Antibody Fv designs against a THAP-type domain-containing protein

Target, the THAP-type domain-containing protein of Parasteatoda tepidariorum: MPRTCSVFGCRGNFRYGPKVSAFRFPRDPELAKIWAKCTMRKDFKPLENSRICELHFHKDDIIREISGFDEKTNRLITCRLQNPRMRKGAVPLYPLAP

Starting Fv, with heavy (HC) and light (LC) chains each numbered sequentially: VH: EVQLQQSGPELVKPGASVKMSCKASGYTFTSYWMHWVKQKPGQGLEWIGYISIAFDDTKYNEKFKGKATLTSDKSSSTAYMELSSLTSEDSAVYYCARLYDDGYWGQGTLVTVSA VL: DIVMTQSPATLSVTPGDRVSLSCRASQSVDDDVHWYRQKSHESPRLLIKYADELDSGIPSRFSGSGSGSDFTLSINSVEPEDVGVYYCQNSYDLPYTFGSGTKLEIK

Predicted starting complex, target first:
């Protein structure tokens, strides 16, 4: 399962912690710096594979399904993503105290 | 159009150093990591390290610590790699790349170390 | 270091064949595996990222699957332009590592 969460005090994906989706830092450098600040770790510099887990985002920021309109059947088709995705521009909530 | 333009081939003697460049264009230089990859003739790929442009932070494969030094210049959108104390084992093509971040690779810089 | 073991070393096929290339990691790497093709005298080209996502511009005959430690790249109908060496690569942990490659040839 995903890499452990970078937020200070979070147990996401740790051995005895909850199993959660974890997301890469965004490519936009200003947003990435905001995410780094939200880890509550002094002078944190993310690795390319550093992640923040779903526990730190509003549930509406997490994309778990993709829908498309099928013009032949005139239906909305919804497929569940194997791996949830983060909405572009999402900002982590203030980190929870351990 | 994204391009990673690398400096030309180098023919150097053992013990010398070489510094090669990788000029990026067509994208926001600070939004991506720049990776460096070694390929000896007829052989596979070996990851050297990366530089995080936004955070000015470098990570190296332990095998290349002391051998390679990665730097960047944001004003010219150029990444650099310096190889020191060259031996015949350093003769290779060296790529700069965004690696799996949309798959852009430079054309490679051939380094030939010959006595 | 995470070892990426590719098999077979060489695969000789006829155009139109369906082929599968194997990559095994020495530990679980989640879906942090990427596939490249390197044609003779060219830079590597990213084909698949994160085990199963096609890179932009890659033909739909390519697909990837797997998670954890066992990964597969499939080509459902090989074309002559697919000749080259295919590498898998781990981005789960540092140092990033590549497999030794699978050479795809046309008979």
């Amino acid at each position: 399962m995903p890499r452990t969460c970078s937020v200070f005090g979070c147990r996401g994906n740790f051995r005895y912690g909850p199993k959660v989706s974890a997301f890469r830092f965004p490519r936009d450098p200003e947003l990435a710096k905001i995410w780094a600040k939200c880890t509550m770790r002094k002078d944190f510099k993310p690795l390319e594979n550093s992640r923040i887990c779903e526990l730190h985002f509003h549930k509406d920021d997490i994309i778990r399904e993709i829908s498309g309109f099928d013009e032949k059947t005139n239906r909305l088709i919804t497929c569940r993503l194997q791996n949830p995705r983060m909405r572009k521009g999402a900002v982590p909530l203030y980190p929870l105290a351990p | 159009e994204v391009q990673l333009q690398q400096s030309g081939p180098e023919l150097v003697k053992p013990g010398a150093s070489v510094k090669m460049s990788c000029k990026a264009s067509g994208y926001t230089f600070t939004s991506y990591w720049m990776h460096w990859v070694k390929q000896k003739p007829g052989q596979g790929l070996e990851w050297i390290g990366y530089i995080s442009i936004a955070f000015d932070d470098t990570k190296y494969n332990e095998k290349f610590k002391g051998k390679a030094t990665l730097t960047s210049d944001k004003s010219s959108s150029t990444a650099y790699m310096e190889l020191s104390s060259l031996t015949s084992e350093d003769s290779a093509v060296y790529y700069c790349a965004r690696l799996y971040d949309d798959g852009y690779w430079g054309q490679g810089t051939l380094v030939t170390v010959s006595a | 270091d995470i070892v990426m073991t590719q098999s077979p070393a060489t695969l000789s096929v006829t155009p139109g064949d369906r082929v599968s290339l194997s990559c095994r990691a020495s530990q679980s790497v989640d879906d942090d595996v990427h596939w490249y093709r390197q044609k003779s005298h060219e830079s590597p080209r990213l084909l698949i990222k994160y085990a199963d996502e096609l890179d932009s511009g890659i033909p739909s005959r390519f697909s990837g699957s797997g998670s954890g430690s066992d990964f597969t790249l499939s080509i459902n109908s090989v074309e002559p332009e697919d000749v080259g060496v295919y590498y898998c690569q781990n981005s789960y942990d540092l140092p990033y590592t590549f497999g030794s490659g699978t050479k795809l040839e046309i008979k």

All structures and outcomes here are a model's predictions, untested by experiment.

Q: How does HC W33Y with LC D31S rate as a change to the starting design's binding?

A: Beneficial, the model predicts. HC W33 rests against target E48. Tyrosine keeps that contact, reaches target L47 and hydrogen bonds to the P46 backbone, while HC A54 gains contact with target P29. LC position 31 has no stable contact either way, so the tyrosine is the likelier cause, though it is not tested alone. This design becomes the incumbent, on which new mutations are made.

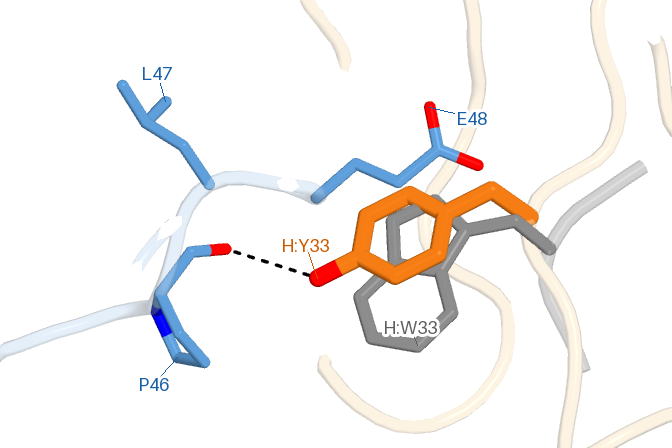
HC W33Y by target P46, L47 and E48, with the old side chain gray, the new one orange and the target blue. Each close-up shows one of several predicted models, with close polar atoms joined by dashes; the text counts only contacts that most of the models share.

Q: Do HC T30V and Y33A with LC D30L and Y96N make the binder less effective?

A: Yes, far less effective in prediction, and the incumbent stays. No reliable pose emerges. Alanine lacks the ring HC Y33 lays against target L47 and E48, and asparagine may be too short to keep LC Y96's hydrogen bond to E48.

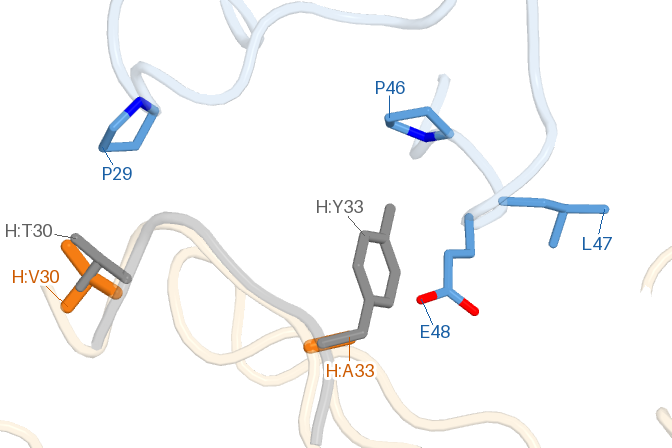
HC Y33A and T30V, overlaid on the earlier pose, with target P29, P46, L47 and E48.

Q: Would a design with HC D57V, HC D101Y and LC Y50M bind less well than the incumbent?

A: Yes, it is predicted to bind far less well and is dropped. The model cannot place it confidently. Tyrosine cannot replace HC D101's salt bridge to target R27, and valine removes an acid beside target K45, so lost charge pairing is a plausible cause.

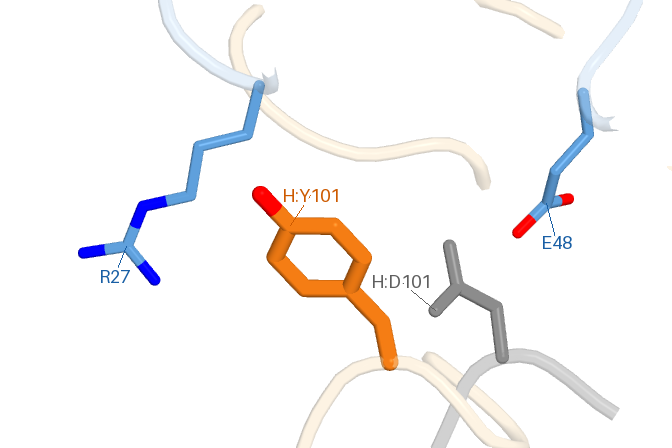
HC D101Y with target R27 and E48.

Q: How do HC T30M, Y32Q and H35K rate for binding?

A: Very harmful, by prediction, and none is kept. The pose is uncertain. In the incumbent, HC Y32 lies against target R27 and HC H35 hydrogen bonds to target E48. Lysine could in principle pair with that glutamate, but it may fit poorly at this usually enclosed position.

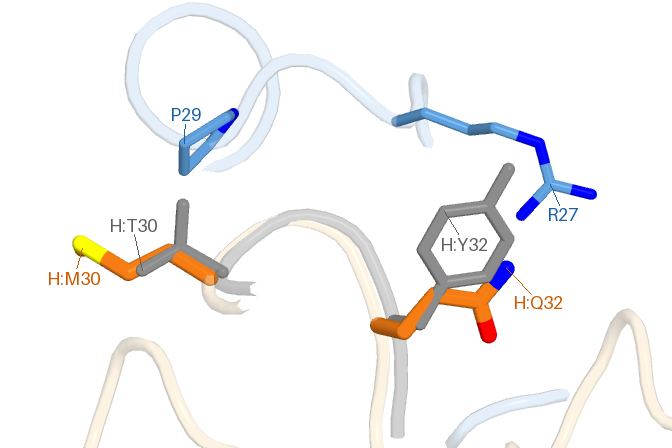
HC Y32Q and T30M, overlaid on the earlier pose, with target R27 and P29.

Q: Do HC S31D and F55W render the binder less effective?

A: Yes, predicted binding is weaker, so the incumbent stands. The tryptophan in CDR-H2 covers the same target residues as phenylalanine: A32, K33, A36, K45 and P46. Aspartate loses HC S31's hydrogen bond to the target R27 backbone and only grazes R27, D28 and P29. That loss, or repulsion from target D28, may explain the decline.

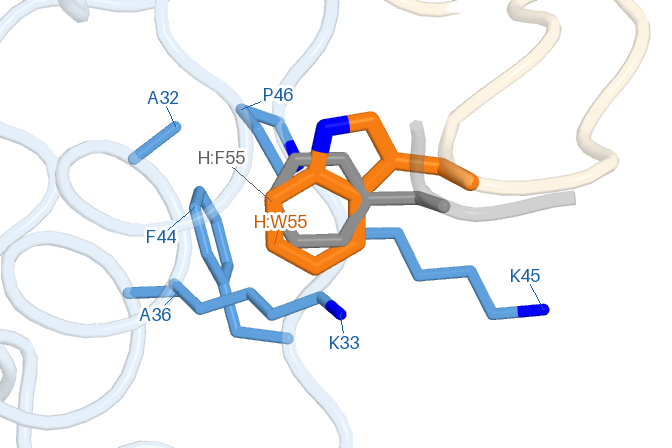
HC F55W with target A32, K33, A36, F44, K45 and P46.

Q: Would HC A54L and F55W with LC D30F and Y50Q bind less well than the incumbent?

A: No, this design is predicted to bind better and becomes the incumbent. HC L54 keeps alanine's contact with target P29, and HC W55 covers the phenylalanine's patch except for target A32. The LC mutations give up contact with target M1 and faint contacts with R24 and R51. The larger HC side chains may bury more nonpolar surface, but the contacts do not clearly explain the gain.

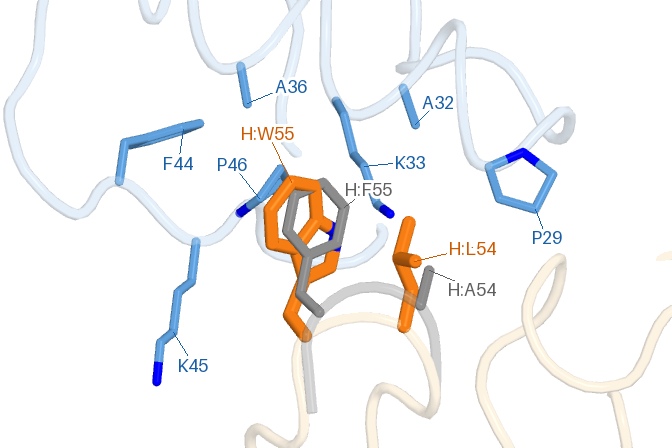
HC F55W and A54L with target P29, A32, K33, A36, F44, K45 and P46.

Q: How do HC T30V, D57S and Y100R with LC D32S rate as a modification?

A: Very harmful to predicted binding, so they are discarded. There is no dependable pose. HC Y100 in CDR-H3 lies against target R24 and E48, and arginine there may be repelled by R24. The serines also remove acids near target K45 and R51.

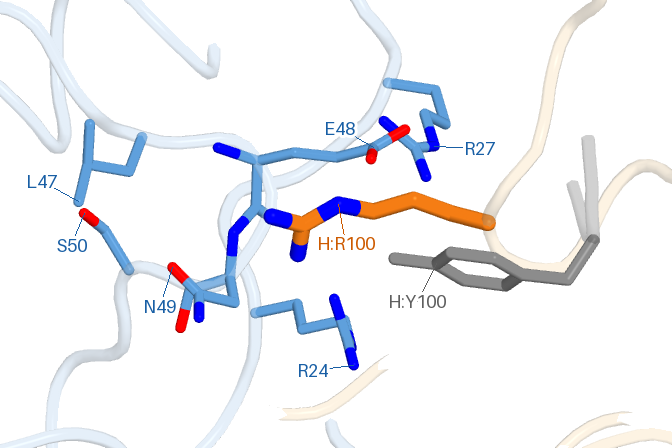
HC Y100R, overlaid on the earlier pose, with target R24, R27, L47, E48, N49 and S50.

Q: Do HC Y33F and D101S make the binder less effective?

A: Yes, far less effective as modelled, and neither is kept. Phenylalanine still meets target L47 and E48 but, lacking a hydroxyl, loses the hydrogen bond to the P46 backbone. Serine reduces the salt bridge with target R27 to a hydrogen bond. Either loss could be responsible.

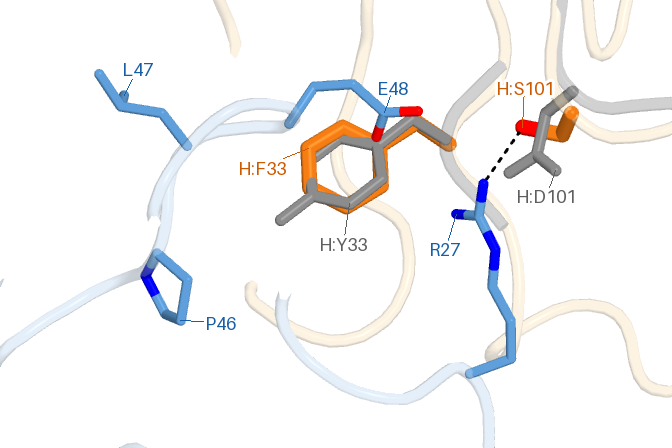
HC Y33F and D101S with target R27, P46, L47 and E48.

Q: Would HC Y32L with LC Y92N and L94F bind less well than the incumbent?

A: No, it is expected to bind better and takes over as incumbent. In CDR-L3, LC L94 only brushes target L47, whereas phenylalanine presses against L47 and N49. LC N92 trades target R3 for P2 and keeps its backbone hydrogen bond to N49. Elsewhere, LC S31 gains a hydrogen bond to target N83, and LC E53 a salt bridge to target R85. These gains seem to outweigh the losses: HC L32 leaves target R27, HC D57 leaves target K45, and HC S31 and H35 lose their hydrogen bonds to the target.

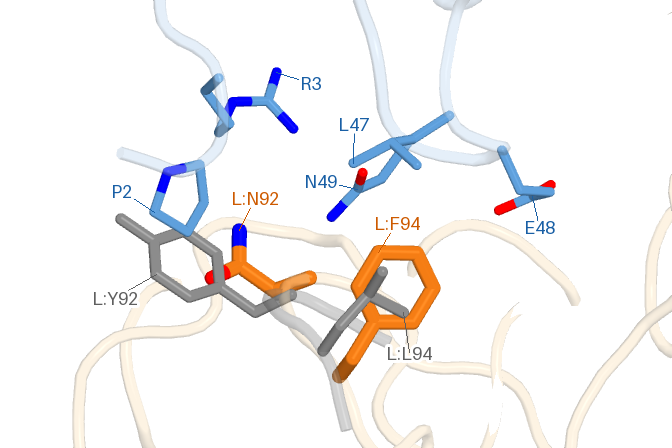
LC Y92N and L94F with target P2, R3, L47, E48 and N49.

Q: How do HC Y50K and W55V with LC F30E rate for binding?

A: Very harmful, the model suggests, and the incumbent remains. Three contacting rings go at once: HC Y50 on target E48, HC W55 on the target helix around A32 to A36, and LC F30 on target R3. Without a credible pose, lost packing is only a likely explanation.

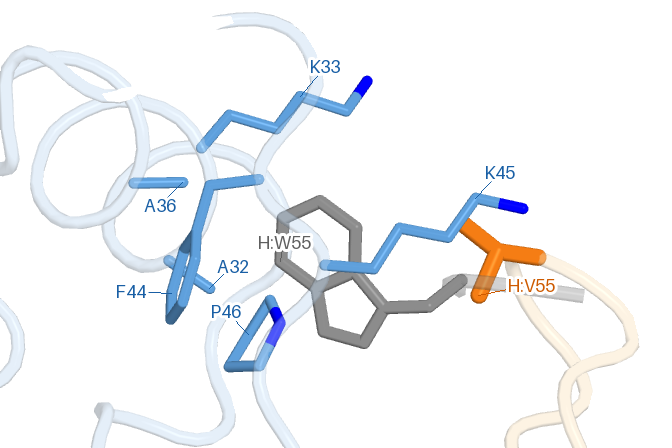
HC W55V, overlaid on the earlier pose, with target A32, K33, A36, F44, K45 and P46.

Q: Do HC Y33T and LC S91F render the binder less effective?

A: Yes, far less effective by prediction, and both are dropped. The binder's placement is unresolved. Threonine probably cannot span target R27 and E48 as HC Y33 now does. Phenylalanine removes the LC S91 hydroxyl that bonds to target R24 and may crowd that arginine.

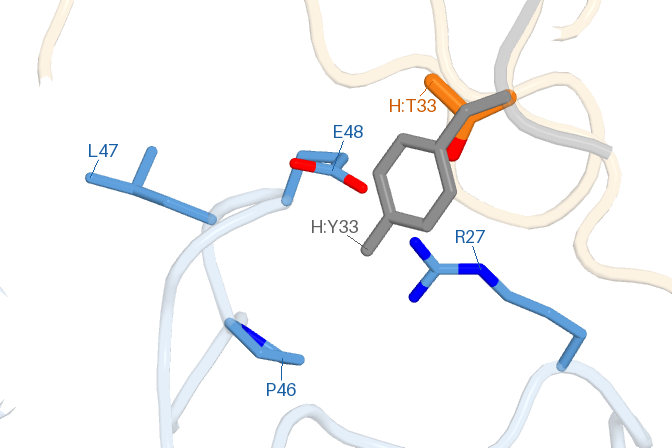
HC Y33T, overlaid on the earlier pose, with target R27, P46, L47 and E48.

Q: Would HC D101S with LC S31N and D93G bind less well than the incumbent?

A: Yes, far less well as computed, so it is set aside. The pose shifts, and the salt bridge to target R27 gives way to a backbone hydrogen bond. LC N31 bonds to target R3 instead of Q82 and N83, LC G93 loosens the contact with target P2, and LC E53 no longer lies against target R85. Both designs carrying HC D101S fare badly, which suggests its charge matters, though neither isolates it.

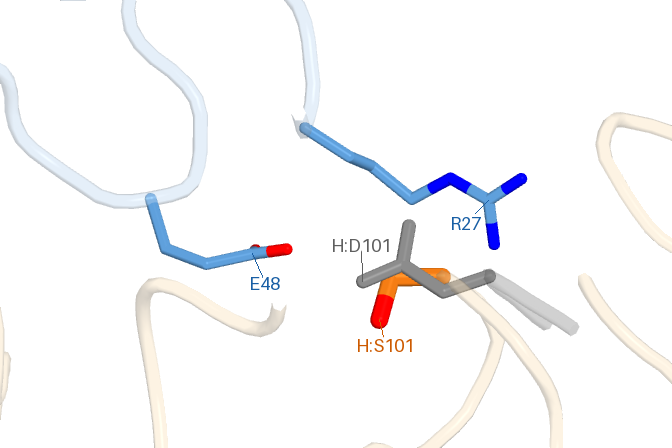
HC D101S with target R27 and E48.

Q: How do the reversions HC W55F, LC F30D and LC N92Y rate?

A: Harmful to predicted binding, and the incumbent holds. The smaller HC ring loses target K33 and A36. LC D30 meets target P2 instead of R3, and LC D32 loses its salt bridge to R3. New hydrogen bonds from LC Y92 to target M1 and R3 apparently do not compensate.

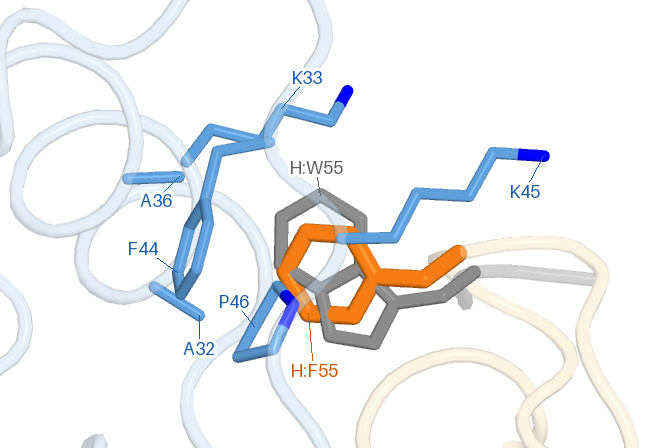
HC W55F with target A32, K33, A36, F44, K45 and P46.

Q: Does HC Y100H with LC F30M, E53Q and F94E make the binder less effective?

A: Yes, less effective in the model, so none carries forward. Histidine keeps HC Y100's hydrogen bond to target E48 but loses the one to R24. LC Q53 still touches target R85 without the salt bridge, and LC E94 leaves target L47. LC M30 reaches more of the target (P2, R3 and R51), seemingly too little to offset these losses.

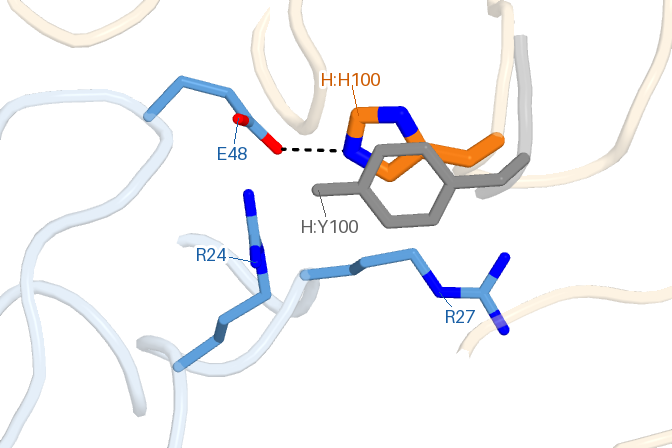
HC Y100H with target R24, R27 and E48.

Q: Would HC T30V and L54S with LC Y96F bind less well than the incumbent?

A: Yes, it is predicted to bind less well and is not adopted. HC position 30 only skims target P29 either way, while HC S54 gives up most of leucine's contact with that proline. LC F96 stays against target E48 but cannot hydrogen bond to it. Either loss may contribute.

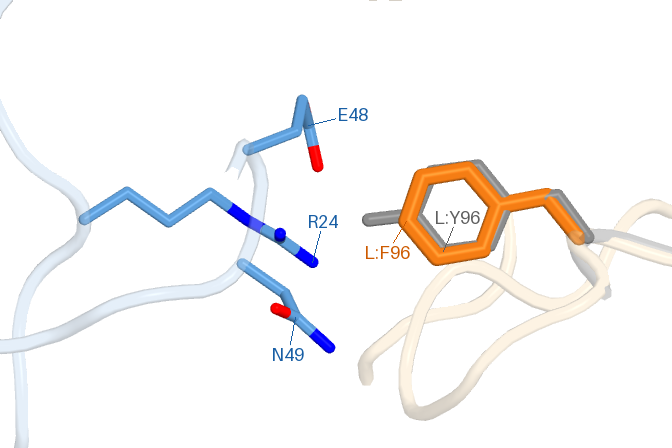
LC Y96F with target R24, E48 and N49.

The best design carries HC Y32L, W33Y, A54L and F55W with LC D30F, D31S, Y50Q, Y92N and L94F. It is predicted to bind far better than the start, with a confidently modelled interface.

Its sequence: VH: EVQLQQSGPELVKPGASVKMSCKASGYTFTSLYMHWVKQKPGQGLEWIGYISILWDDTKYNEKFKGKATLTSDKSSSTAYMELSSLTSEDSAVYYCARLYDDGYWGQGTLVTVSA VL: DIVMTQSPATLSVTPGDRVSLSCRASQSVFSDVHWYRQKSHESPRLLIKQADELDSGIPSRFSGSGSGSDFTLSINSVEPEDVGVYYCQNSNDFPYTFGSGTKLEIK

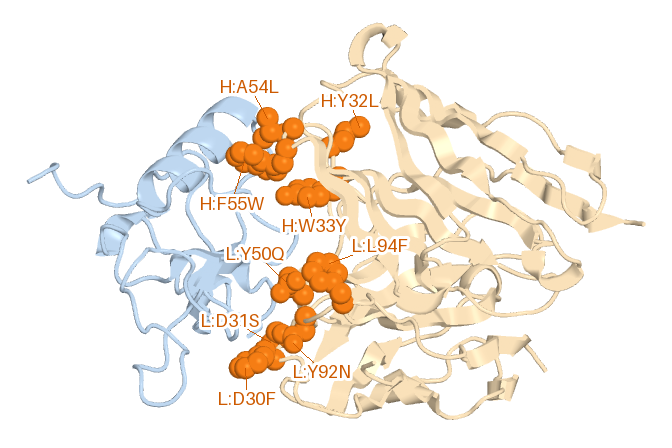
The final complex, with the target pale blue, the binder pale orange and side chains that differ from the start as orange spheres.

The predictions favor tyrosines around target E48, at HC 33, 50 and 100 and LC 96, the last three also hydrogen bonding to it. They favor acids facing the target's arginines: HC D101 for R27, LC D32 for R3, R24 and R51, and LC E53 for R85. Large nonpolar side chains suit HC 54 on target P29, HC 55 on the target helix and LC 94 on target L47, while serines at LC 31 and 91 supply hydrogen bonds. Because the mutations come in groups, these preferences are inferences. The predictions argue against shrinking the contacting rings, stripping hydroxyls from the tyrosines around target E48, neutralizing the paired acids or adding positive charge near this arginine-rich surface.